Interviewer: The target is the Streptomyces copper chaperone PCu(A)C: MDSASTDRPAGAARRWRPAASAARPTLVPVGAGVLSLVLLSGYTATGAAGEPPARIEVVDARVDWPGHREATAAFFDIRNTGGSDDTLESVDSPALGITVLGRRSGSGRDARMRPTGPVEVPAQGRLRMTRDTLDVMILDPPALKPGQRVPFTLWFRDSGPIRVTAVTAGPGRTGP

The starting minibinder is: DDEERRERRERRAAILELIETLMEVLHFMAKQLAEAERSGGDPERARANREKIRRAMKLLAKLMKELQ

In silico complex, binder last:
């Protein structure tokens, strides 16, 4: 008559099945979290993996008039309205001779324009060349007249070649 | 005569300054071409870059002659 089946009331304790119920409320938030991550990952994979490409626009282009000098410079104002960065790697104008990107470097008496490597044009950003920052160095320019139009090709890493026409600035107009 | 000598000195100084700049530019372009060849760059751009270097070397030779 020894029914130590008082453990059978453990079957009555089987209403602990609410543990399954408690786990179900937990599973619902976890399921929502997992679904959200999948949607974000899918969104990222479809949108971010294909970030909108760079969109390069050259909004200003000028050449400083060399006069009788053996060197001058060109300055470009470049806007990137796209979603990806791009990089300006080189600037060419076969009619002008030798062109190379230059960056102001050094300090005090040693400050000068020196050849530089590729220059970034950030997404939704701008690259504006000025006498104090960046130019295109031009060595041995032909005789240029104020107002003369000069063709250039700007080589971008992702956007490729972009052809622009620069206007030769006259003396005294090199400095806004 | 004195004016002619001054002009000659100024021209010679300008040529020497241009030679110095051109040598720096040549050094830079040669480094850039070497890097592009290691990276497997565009053959058309490589050809254009070599032509630019050739023109710069030709200019250098011309300027060196003008100093004689």
């Amino acid at each position: 008559m020894d029914s130590a089946s008082t453990d059978r009331p453990a079957g009555a304790a089987r209403r602990w099945r609410p543990a399954a119920s408690a786990a179900r409320p937990t599973l619902v938030p976890v399921g929502a979290g997992v679904l959200s991550l999948v949607l974000l990952s899918g969104y990222t994979a479809t949108g971010a993996a294909g970030e909108p490409p760079a969109r390069i626009e050259v909004v200003d282009a000028r050449v400083d008039w060399p006069g009788h000098r053996e060197a001058t410079a060109a300055f470009f104002d470049i806007r990137n309205t796209g979603g990806s960065d791009d990089t300006l790697e080189s600037v060419d104008s076969p009619a002008l001779g030798i062109t190379v990107l230059g960056r102001r470097s050094g300090s005090g008496r040693d400050a000068r324009m020196r050849p530089t490597g590729p220059v970034e044009v950030p997404a939704q950003g701008r690259l504006r060349m000025t006498r104090d920052t960046l130019d295109v160095m031009i060595l041995d320019p032909p005789a240029l007249k104020p107002g003369q139009r000069v063709p250039f090709t700007l080589w971008f890493r992702d956007s490729g070649p972009i052809r622009v026409t620069a206007v030769t600035a006259g003396p005294g107009r090199t400095g806004p | 005569d004195d004016e002619e000598r001054r002009e000659r000195r100024e021209r010679r100084a300008a040529i020497l300054e241009l030679i110095e700049t051109l040598m720096e530019v040549l050094h830079f372009m040669a480094k850039q071409l070497a890097e592009a060849e290691r990276s497997g760059g565009d053959p058309e751009r490589a050809r254009a870059n070599r032509e630019k270097i050739r023109r710069a070397m030709k200019l250098l030779a011309k300027l060196m002659k003008e100093l004689q």

How does it sit?

Designer: Two helices lie against the target's strands and loops. On the first, L18 meets target E70, E24 pairs with R114, and V25 and F28 cover a patch around V100 and P115. On the second, R45 and K52 pair with target E89 and D92, while R55, A56 and L59 follow P94, G97, I98 and D140. All structures and binding outcomes here are predictions from modeling, not measurements.

Interviewer: Does A to N at position 48 make a better binder?

Designer: Yes, by prediction, and it carries forward. The alanine has no lasting contact, whereas asparagine rests against target D92 and hydrogen-bonds to it. Its amide likely suits that carboxylate.

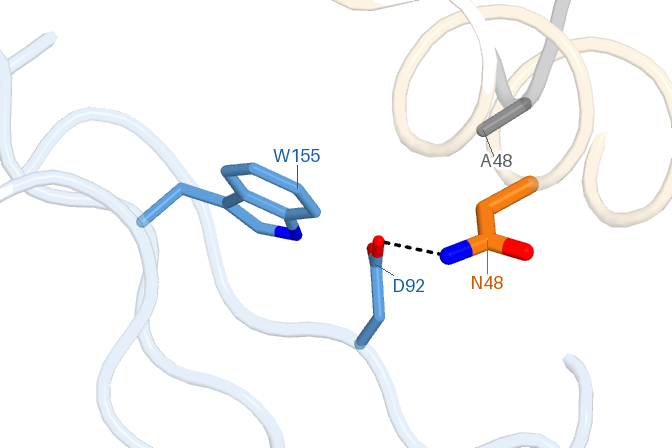
A to N at position 48 near target D92 and W155, with the old side chain gray, the new orange and target residues blue. Throughout, dashed lines are the polar contacts of just the one model drawn; the text counts only contacts that most of the models share.

Interviewer: With N to Q at position 48 and L to V at position 59, would it hold more firmly?

Designer: Less firmly than the best design so far, the model says. Q48 loses the hydrogen bond to target D92, while V59 keeps D140 and adds I98. Binder D42 and E44 also leave target W155, and E44 loses R163. Either replacement could be responsible.

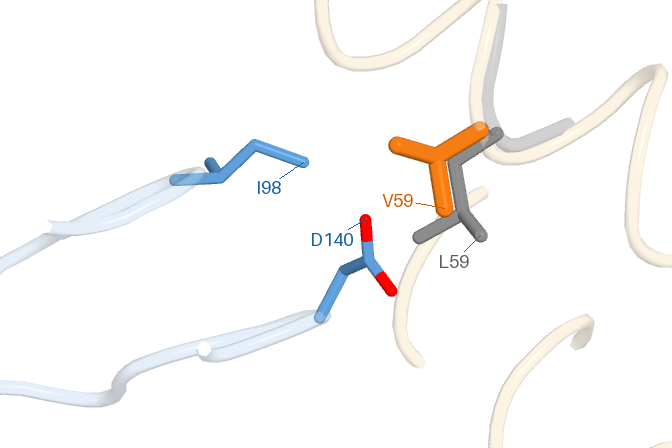
L to V at position 59, with target I98 and D140.

Interviewer: What follows from F to T at position 28 with N to Q at position 48?

Designer: Predicted binding weakens. The ring covers target V100, P115, T116 and G117; little threonine only grazes P115 and T116. Q48 trades D92 for W155, and the same D42 and E44 contacts disappear, so both sites may contribute.

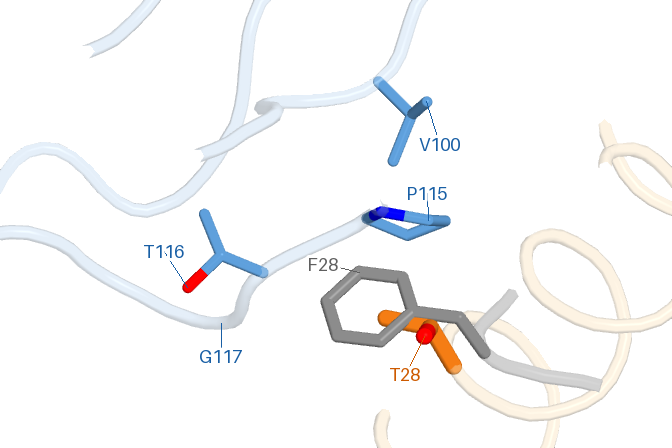
F to T at position 28, with target V100, P115, T116 and G117.

Interviewer: Does E to Q at position 7 improve binding?

Designer: No, it is predicted to be about the same. Neither side chain steadily touches the target, so E7 stays.

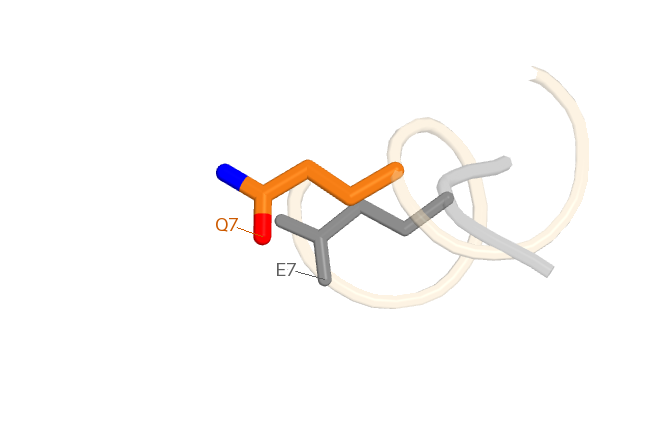
E to Q at position 7, with no target residue close enough to draw.

Interviewer: Would L to T at position 22 and R to L at position 55 tighten the hold?

Designer: Yes, in the model, and both are kept. Position 22 only brushes target L139 either way. L55 gives up arginine's hydrogen bond to the target's P94 backbone but still lies against G97 and I98. That nonpolar spot plausibly suits leucine, though neither replacement appears alone.

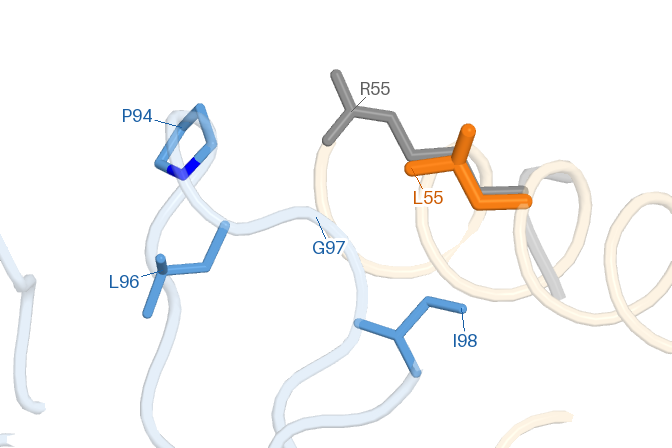
R to L at position 55, with target P94, L96, G97 and I98.

Interviewer: What does E to K at position 20 do?

Designer: Computed binding hardly changes, so E20 stays. Glutamate just skims target R112; lysine lies against it but brings like charges together. Contact and repulsion may cancel.

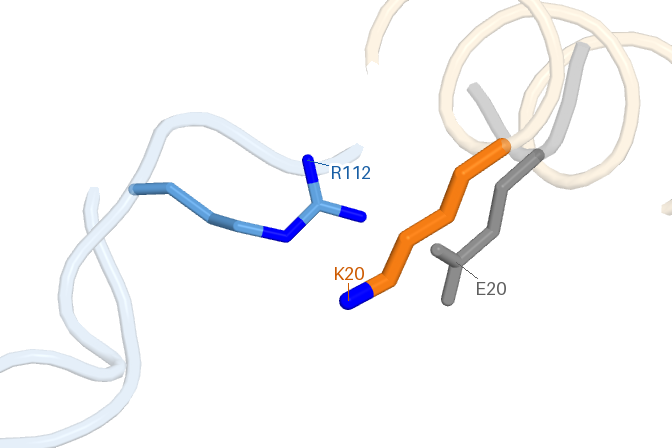
E to K at position 20, with target R112.

Interviewer: Do F to N at position 28 and K to N at position 52 make a better binder?

Designer: A worse one, by prediction. N28 keeps target P115 and bonds to the T116 backbone, but leaves V100 and G117. N52 loses lysine's salt bridge to D92 and hydrogen bonds to V91 and T99. Both shorter side chains give up contacts, and their effects cannot be separated.

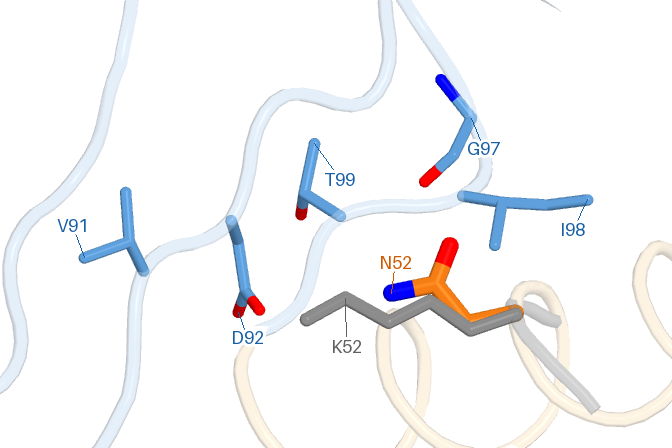
K to N at position 52, with target V91, D92, G97, I98 and T99.

Interviewer: Would it grip harder with E to K at position 20 and L to I at position 55?

Designer: No, the predicted grip loosens. K20 again sits near positive target R112, but alone it makes little difference, which points to I55. Isoleucine still meets G97 and I98, so the contacts offer no explanation; its branching near the backbone may suit the helix less.

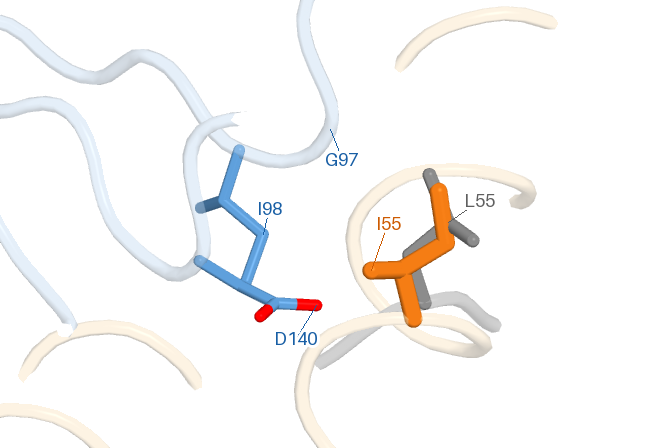
L to I at position 55, with target G97, I98 and D140.

Interviewer: What comes of L to F at position 18 and K to R at position 62?

Designer: Predicted binding strengthens, making this the best design so far. F18 keeps target E70 and reaches hydrophobic L139. Where lysine scarcely meets D140, R62 forms salt bridges with both E70 and D140. Binder T21 also gains a hydrogen bond to target R112. The larger ring and the broad charged tip could each help.

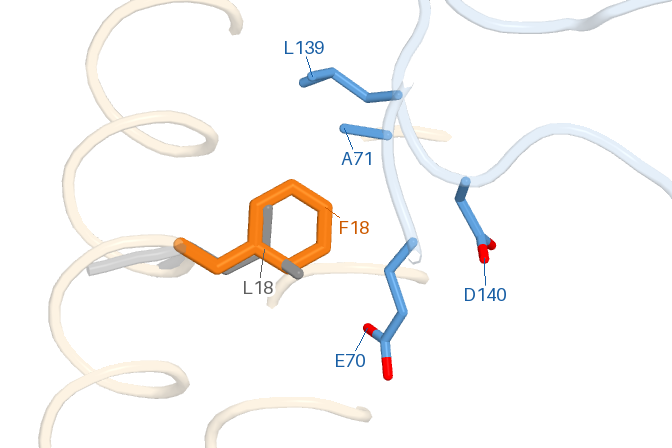
L to F at position 18, with target E70, A71, L139 and D140.

Interviewer: Do E to D at position 20 and A to F at position 56 improve it?

Designer: No, it is predicted to be far worse. D20 loses a faint contact with target R112, and T21 loses its bond there. Alanine only grazes target I98, while F56 presses on I98 and L139. The ring may crowd the interface, though this candidate does not isolate it.

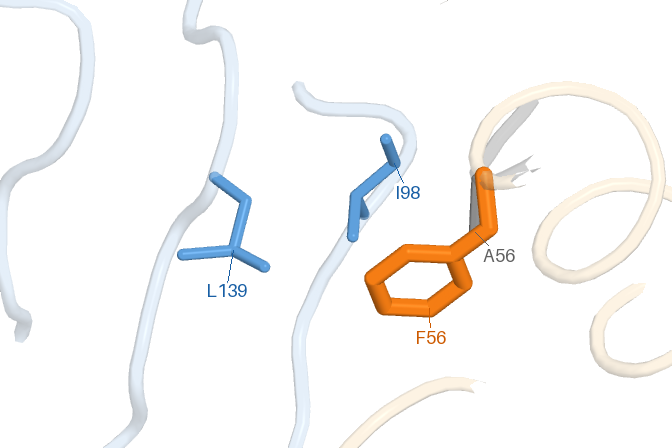
A to F at position 56, with target I98 and L139.

Interviewer: Would R to K at position 45 and L to M at position 59 hold more firmly?

Designer: Less firmly, the model says. K45 keeps target E89 and W155 but loses the hydrogen bond to S90. M59 keeps D140 and exchanges I98 for L139, and T21's bond goes again. No single loss can take the blame.

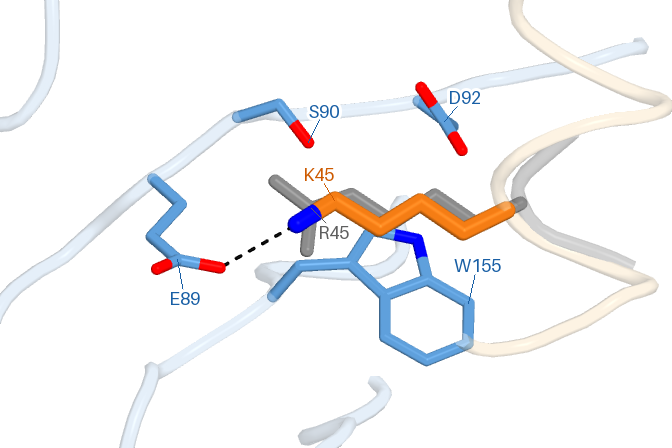
R to K at position 45, with target E89, S90, D92 and W155.

Interviewer: What consequence does K to H at position 52 have?

Designer: Weaker predicted binding. Histidine bonds to the target backbone at G97 and T99 but loses V91 and the D92 salt bridge. A shorter, mostly neutral ring seems a poor substitute for lysine's flexible reach.

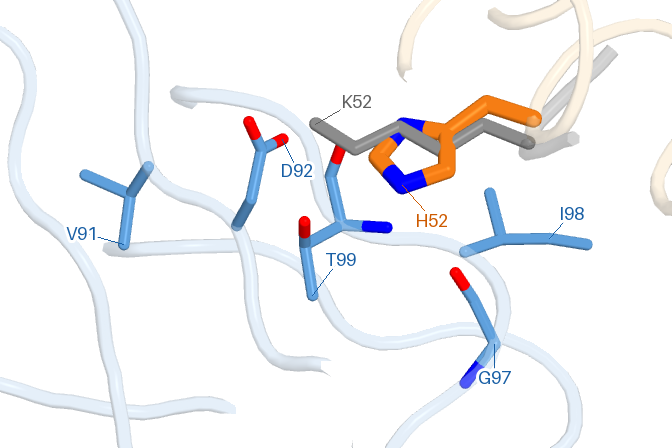
K to H at position 52, with target V91, D92, G97, I98 and T99.

Interviewer: Do F to L at position 28 and K to Q at position 52 make it better?

Designer: It is about the same by prediction, so neither is kept. L28 retains only target P115 and T116, and Q52 only a hydrogen bond to T99, while binder T21 gains P115. The contacts do not explain this tolerance, but the D92 salt bridge looks dispensable here.

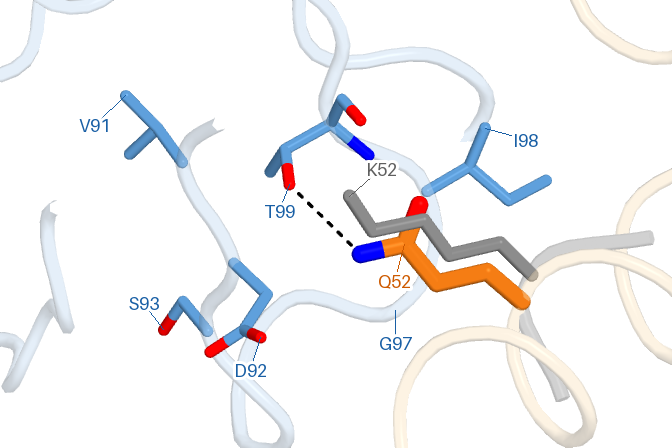
K to Q at position 52, with target V91, D92, S93, G97, I98 and T99.

Interviewer: Would D to P at position 42 and R to Q at position 45 firm up the hold?

Designer: The expected hold is about as before, and neither carries forward. In the binder's loop, proline touches target W155 as aspartate does. Q45 loses the E89 salt bridge but keeps S90 and W155, suggesting that charge is optional.

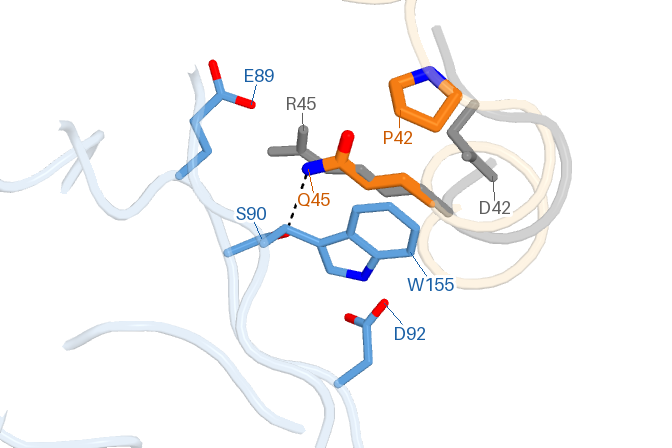
R to Q at position 45 and D to P at position 42, with target E89, S90, D92 and W155.

Interviewer: What follows from F to H at position 28 with R to Q at position 45?

Designer: Little change in predicted binding, so both are set aside. H28 leaves target V100 and G117 but covers P115 and T116, bonding to the latter's backbone, which may compensate. Q45 again keeps S90 and W155 without E89.

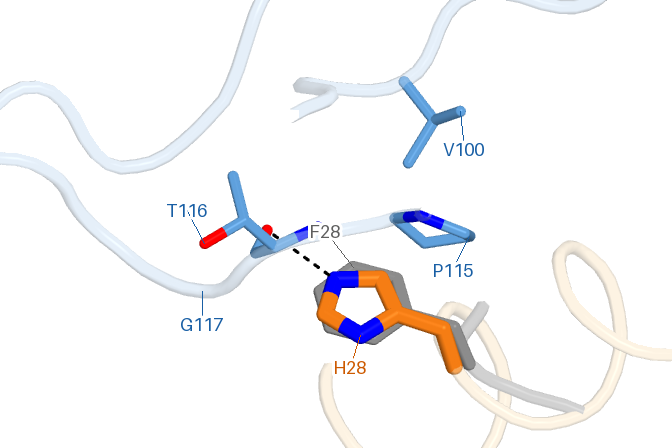
F to H at position 28, with target V100, P115, T116 and G117.

Interviewer: Does E to W at position 66 make a better binder?

Designer: No, the prediction is much the same, and E66 stays. Tryptophan replaces a like-charge encounter with packing on target E70, but binder L59 loses I98, perhaps offsetting any gain.

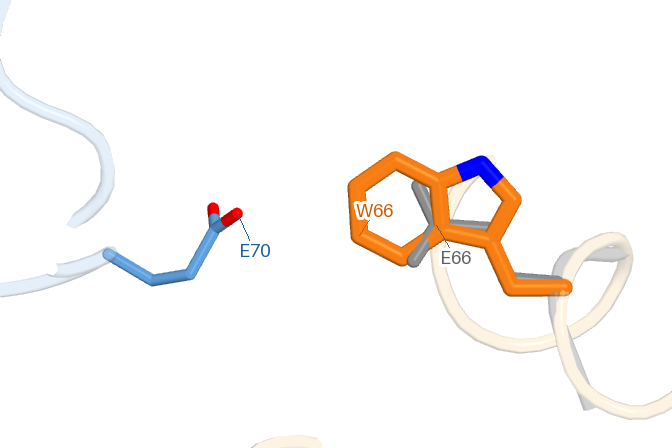
E to W at position 66, with target E70.

Interviewer: Would R to M at position 45 and N to Q at position 48 hold more firmly?

Designer: About as firmly, in the model, so neither is kept. M45 lies against target S90 and W155 without arginine's polar bonds, and Q48 touches D92 without hydrogen-bonding. Retained packing may suffice, so Q48 is not always costly.

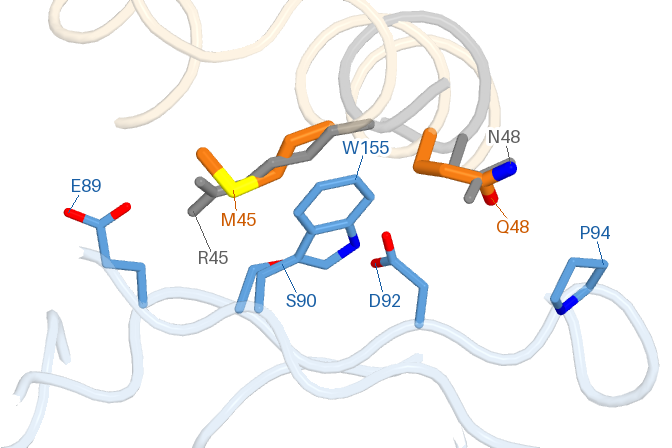
R to M at position 45 and N to Q at position 48, with target E89, S90, D92, P94 and W155.

Interviewer: Which design is best overall?

Designer: The one carrying F18, T22, N48, L55 and R62, with a confidently modeled interface and far better predicted binding than the start: DDEERRERRERRAAILEFIETTMEVLHFMAKQLAEAERSGGDPERARNNREKIRLAMKLLARLMKELQ

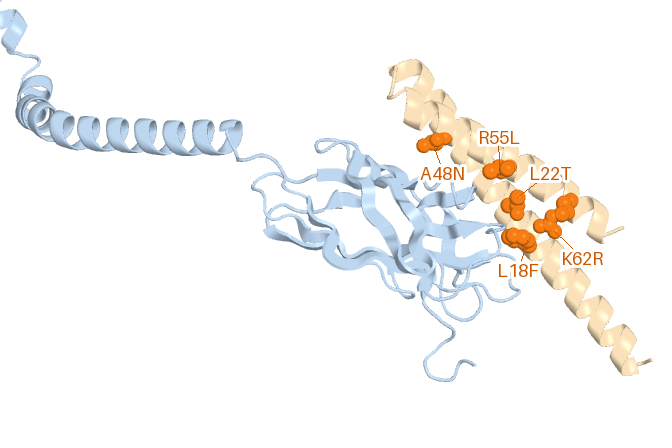
The final complex, target pale blue and binder pale orange, with side chains that differ from the start as orange spheres.

Interviewer: What does this target want from a binder?

Designer: The predictions favor nonpolar cover from binder F18, V25 and F28 over target L139, V100 and P115, and leucines at 55 and 59 beside I98. Around the target's acidic residues, they favor N48 and K52 at D92, and R62 between E70 and D140. Binder E24 and E44 supply negative partners for target R112, R114 and R163. Position 45 lies against W155 and can do without its charge, while 28 tolerates leucine or histidine in the combinations seen.

They disfavor histidine at 52 and probably isoleucine at 55. With less certainty, since these come in pairs, avoid small polar residues at 28, asparagine at 52, valine or methionine at 59, and especially a bulky ring at 56.